Q: The target is an AMP-binding enzyme from Streptomyces, possibly just one domain of it.

Target sequence: MENALGAHPGIAEVAVVGAPDERLGEVGVAFVVPVHAQEPPTPAALTAWARERLANFTVPRRFHLVPELPCNASGKVLKTELRRAARDGPAPEAEPADTRRTQRN

Starting minibinder: SNRMRADYEFAVWALEKLKAAKTLDEARRALDEIVEEAKRRGRRVALRQQLPILAAVYIRRMRKRGVPEFTEEFQAELRRRGLEKLAQQ

In silico complex, binder last:
């Protein structure tokens, strides 16, 4: 998964972590450092790239663009911090993202 | 769709503000600037989403410089401002 995304020419660094999901059990969340800050790849482009190279179920469900990845002293990405951010990211939308709500009854 | 790009651009700017800070007083002023800019841009949600990552990056840089006590005080400052919810583990 990370190897396939890391091959994308617009990605400088990438890390993928699992986050809990009530419907799917666990989904992939990708944290992406773009090569060009002014022209970062879009989530749609990254999804399409991944689907051409990965089994559909391993394609990350969420993408976050970040300026840098947190690393330990040896240069390894601190995935514990990324997993925490993936769980503490957008709280589950309290309001459905459906079409505009009709009425409150 | 351009919200992700705008959130990213804010995160880049915020991280640069933090990275320029070499002392705790400078870090506090950087946080003031970051919070005020988030308010001005209407990006408080984006700040809360990105800040755990930015803080982790900044803290690791300060630890590499041999100032671990600074790390604890910076984390306390984030909690005081309501900008970080630490795991209870």
């Amino acid at each position: 998964m990370e190897n396939a995304l890391g091959a994308h020419p617009g990605i400088a660094e990438v890390a993928v972590v699992g986050a809990p999901d009530e419907r799917l059990g666990e989904v992939g969340v990708a944290f992406v450092v773009p090569v060009h800050a002014q022209e970062p790849p879009t989530p749609a482009a990254l999804t399409a790239w991944a689907r051409e190279r990965l089994a559909n179920f391993t394609v990350p469900r969420r993408f976050h663009l970040v300026p840098e990845l947190p690393c330990n002293a040896s240069g390894k990405v601190l995935k514990t911090e990324l997993r925490r951010a993936a769980r503490d990211g957008p709280a589950p939308e309290a309001e459905p993202a459906d079409t505009r709500r009709t009425q409150r009854n | 769709s351009n919200r992700m790009r705008a959130d990213y651009e804010f995160a880049v700017w915020a991280l640069e503000k933090l990275k320029a800070a070499k002392t705790l007083d400078e870090a506090r002023r950087a946080l003031d600037e970051i919070v005020e800019e988030a308010k001005r841009r209407g990006r408080r949600v984006a700040l809360r989403q990105q800040l755990p990552i930015l803080a982790a990056v900044y803290i690791r840089r300060m630890r590499k410089r041999g100032v671990p006590e600074f790390t604890e005080e910076f984390q306390a400052e984030l909690r005081r401002r309501g900008l970080e919810k630490l795991a209870q583990q």

A: The structures and binding outcomes here are all predictions, with no measurements behind them.

Q: What does the binder substitution E36D do in the first trial?

A: Predicted affinity stays about level, so the starting design remains the baseline. Neither acidic side chain at this spot on helix 2 keeps hold of the target.

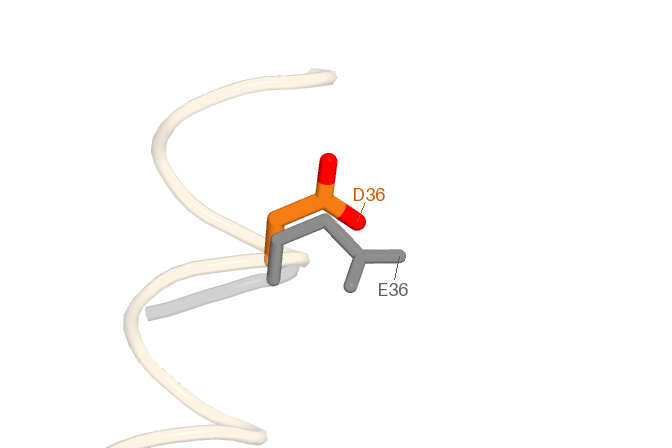
E36D, with the old side chain gray and the new one orange; target residues, blue in these close-ups, are too distant to appear. Dashes in these pictures mark polar contacts in a single prediction; the text goes by what most predictions agree on, which may be fewer bonds.

Q: What about M4S with A56D?

A: The pair makes little difference to predicted affinity and is not kept. On helix 1, M4 lies against the target's P43 and L65, while serine reaches only P43. On helix 3, aspartate retains alanine's contact with target P70 but loses E81.

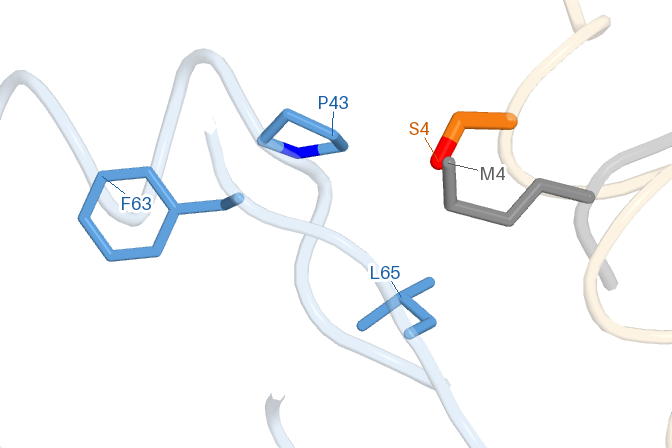
M4S beside target P43, F63 and L65.

Q: How does Y8W fare?

A: Predicted affinity falls. The tyrosine, on helix 1, nestles among the target's P34, A37, L65, V66 and P67. With tryptophan the binder cannot be placed reliably, perhaps because the larger ring fits this nonpolar patch poorly.

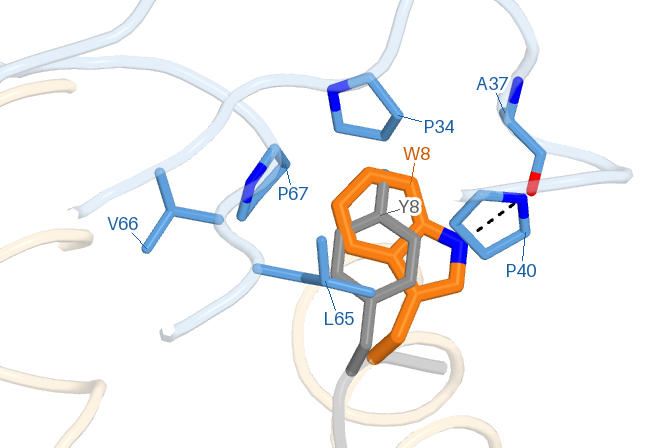
Y8W with target P34, A37, P40, L65, V66 and P67.

Q: And E84Q?

A: Predicted affinity holds steady, as does the baseline. The binder's E84, on helix 4, only grazes the target's R84. Glutamine gives up that touch and the binder repositions, at no apparent cost.

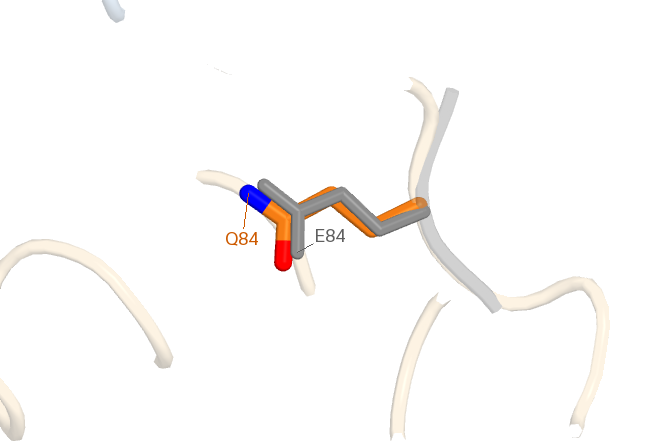
E84Q, with the old binder overlaid on the new pose and no target residue near enough to draw.

Q: What comes of L15F with L86N?

A: Together they make predicted affinity fall. Phenylalanine on helix 1 meets target P67 and E68 as leucine does, and position 86 on helix 4 brushes target R84 either way. However, the binder's A11 and V12 leave P67, and its K19 loses a salt bridge to E68. The ring may nudge helix 1 away, though neither substitution is tested alone.

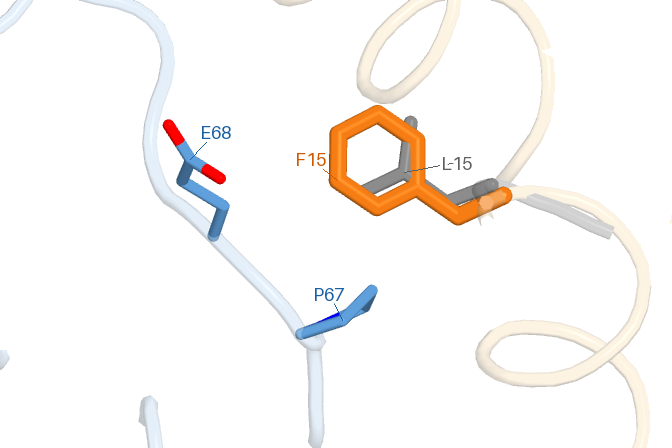
L15F next to target P67 and E68.

Q: Does Q50S change anything?

A: Predicted affinity scarcely moves, so it is left out. Glutamine on helix 3 hydrogen-bonds to the backbone of target L65. The shorter serine lets go and the binder settles differently, suggesting that this bond is dispensable.

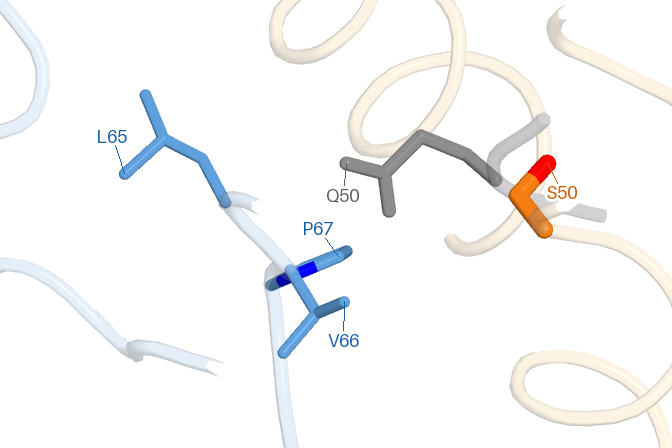
Q50S near target L65, V66 and P67.

Q: What happens with V57M?

A: Predicted affinity falls sharply. Valine on helix 3 rests against the target's E68 and P70, whereas the methionine variant has no dependable placement. A longer side chain may simply lack room.

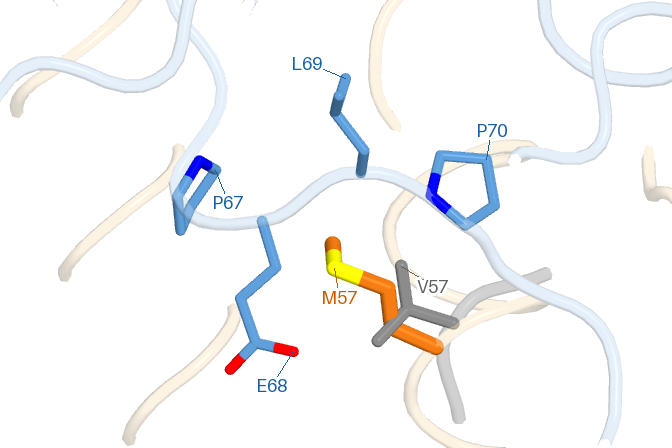
V57M with target P67, E68, L69 and P70.

Q: And V57F?

A: This also brings a large fall in predicted affinity. Valine's fit against target E68 and P70 again gives way to an uncertain complex. Both replacements are hydrophobic, which points to size or shape as the problem.

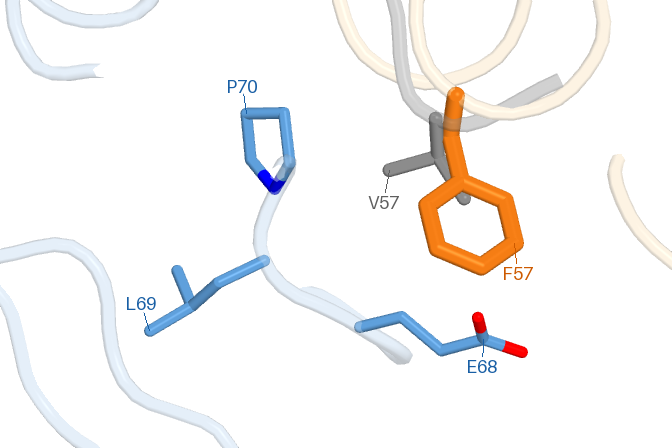
V57F with target E68, L69 and P70.

Q: How does Q49W fare?

A: Predicted affinity rises steeply, and this becomes the baseline. Glutamine on helix 3 only skims the target's G89 and P90. Tryptophan spreads across F31, H64, V66, A85, G89 and P90, probably burying a largely nonpolar surface that glutamine leaves open.

The binder also shifts. Its M4 gains target T42 and F63, and its V45 reaches P90, while its V12 leaves P67 and its A56 leaves P70.

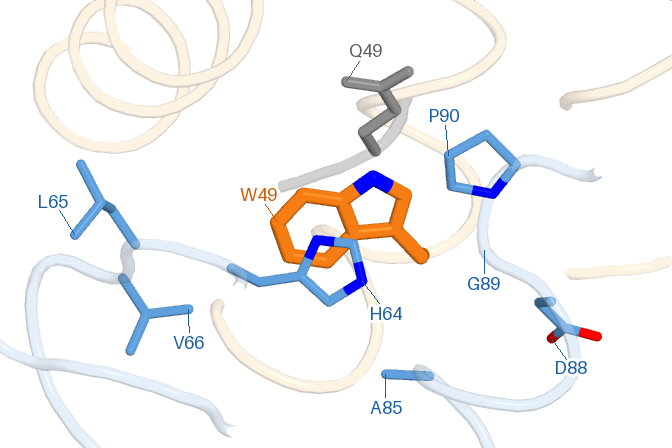
Q49W with target H64, L65, V66, A85, D88, G89 and P90.

Q: What about L15F with I53E?

A: Against the new baseline, predicted affinity falls heavily. Binder L15 normally meets target P67 and E68, and I53, on helix 3, sits among F31, P70, L82 and A85. The variant cannot be positioned with any certainty. Burying a charge in that greasy pocket is a likely cost, but L15F may contribute.

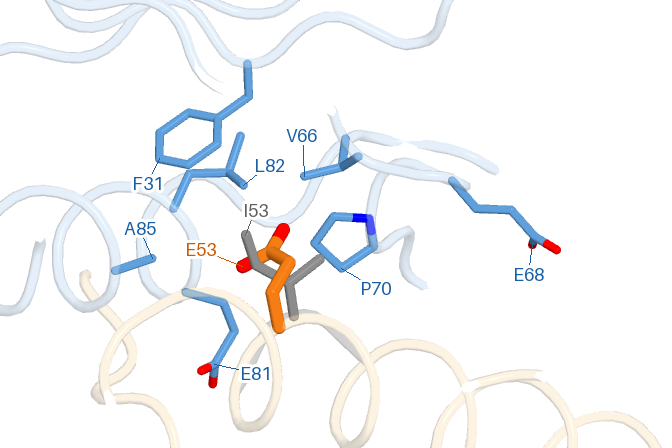
I53E, with the variant overlaid on the earlier pose, among target F31, V66, E68, P70, E81, L82 and A85.

Q: What does M4E with V57R do?

A: There is a steep fall in predicted affinity. Methionine covers target T42, P43, F63 and L65, whereas glutamate only brushes P43 and E93. Arginine trades valine's P70 contact for C71 and a hydrogen bond to the L69 backbone, while keeping E68. Binder Y8 adds contact with P40 and a hydrogen bond to the A37 backbone. Lost nonpolar packing may outweigh the new bonds, but the substitutions cannot be judged separately.

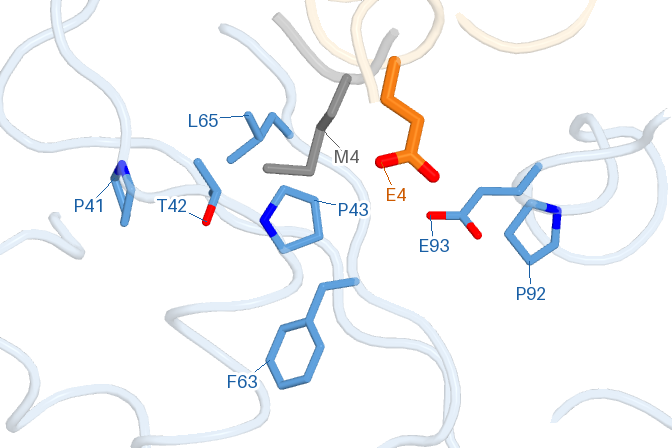
M4E near target P41, T42, P43, F63, L65, P92 and E93.

Q: And Y8M with L15I?

A: Predicted affinity falls a long way. Methionine touches the same target residues as tyrosine, and isoleucine keeps P67 but loses E68. Binder M4 also leaves T42, and R5 loses its hydrogen bond to the Q38 backbone. Helix 1 may seat less well without the flat ring, although L15I could share the blame.

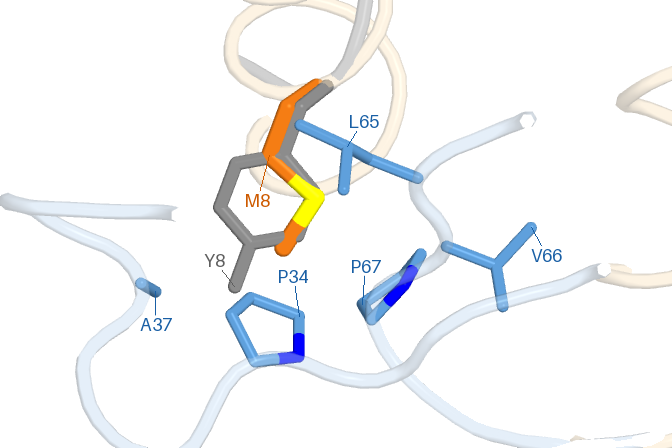
Y8M with target P34, A37, L65, V66 and P67.

Q: What comes of V67G?

A: Predicted affinity is essentially unchanged, and the baseline stands. This binder loop position has no lasting hold on the target with either residue. Binder R60 loses touch with target C71, without evident penalty.

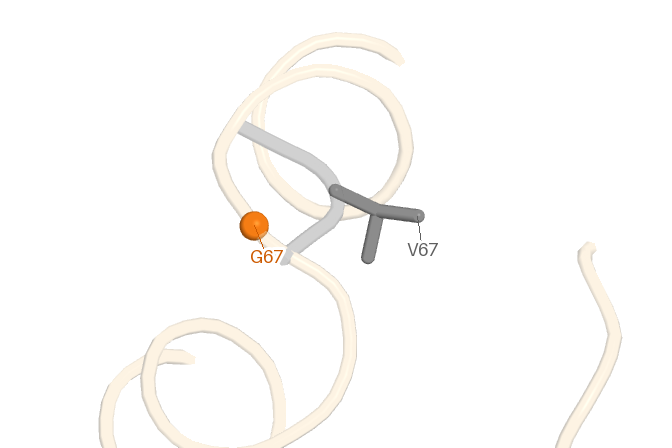
V67G, with no target residue close enough to show.

Q: How about R5S with R43N?

A: With this pair, predicted affinity falls. Serine on helix 1 cannot maintain arginine's hydrogen bond to the backbone of target Q38. Binder position 43, on helix 3, has no persistent contact either way. The lost bond is the likelier cause, though that is not isolated.

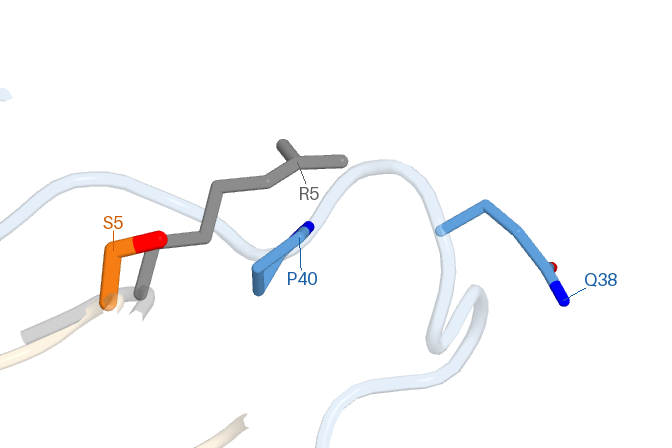
R5S near target Q38 and P40.

Q: What happens with S1N and E72P?

A: Predicted affinity rises, and both join Q49W in the baseline. Their own contacts do not explain it: binder position 1 grazes target P43 before and after, and position 72, on helix 4, stays out of steady reach. Elsewhere, binder P52 gains target E81 and A85, and Q75 hydrogen-bonds to E81, while L54 leaves P67. Proline might subtly reposition helix 4, but neither substitution can take sole credit.

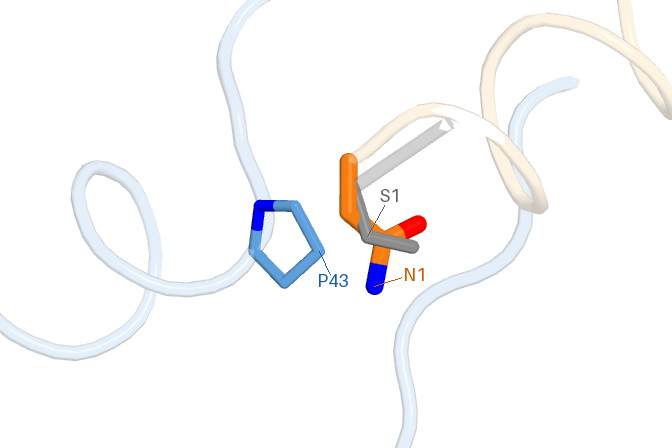
S1N beside target P43.

Q: And L15H?

A: Predicted affinity remains about the same, so leucine stays. Histidine keeps target P67 but loses E68, while binder N1 gains T42 and Y8 regains P67. This position evidently accepts a more polar ring.

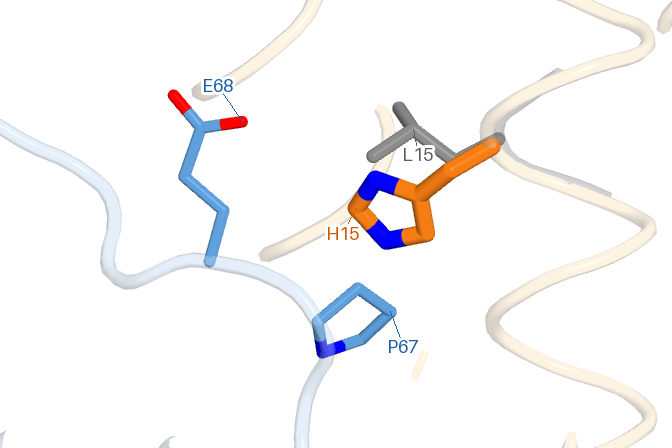
L15H next to target P67 and E68.

Q: Which design is best overall?

A: It is the one carrying S1N, Q49W and E72P, with predicted affinity far above the start and a confidently modelled interface.

Final sequence: NNRMRADYEFAVWALEKLKAAKTLDEARRALDEIVEEAKRRGRRVALRWQLPILAAVYIRRMRKRGVPEFTPEFQAELRRRGLEKLAQQ

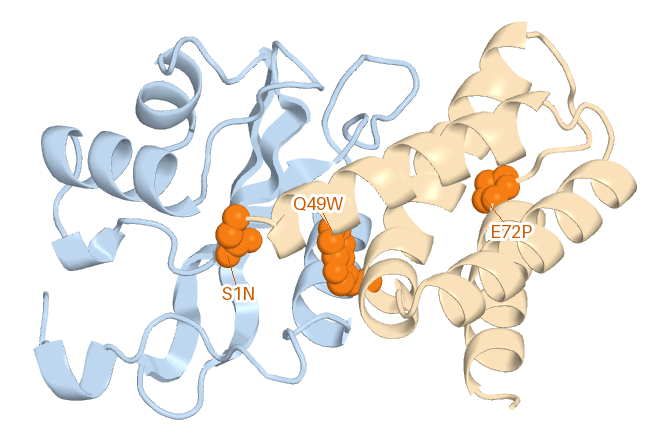
The whole final complex, with the target pale blue, the binder pale orange and side chains that differ from the start as orange spheres.

Q: What does this target want from a binder?

A: The predictions favor close nonpolar packing from helices 1 and 3. At binder position 49, that means a broad aromatic, tryptophan, over target F31, H64, V66 and A85. Position 57 suits a compact valine against E68 and P70, and position 8 suits tyrosine near P34, A37, L65 and V66. Paired trials suggest keeping a hydrophobic residue at 53 and arginine at 5 for the Q38 backbone. Around this core, binder K19 and R61 form salt bridges with target E68, R60 bonds to the N72 and A73 backbone, and Q75 bonds to E81, though none is tested directly. N1 and P72 are favored as a pair.

The predictions argue against larger side chains at 57 and tryptophan at 8. With less certainty, since these come in pairs, they also disfavor glutamate at 4 or 53, methionine at 8, and phenylalanine or isoleucine at 15.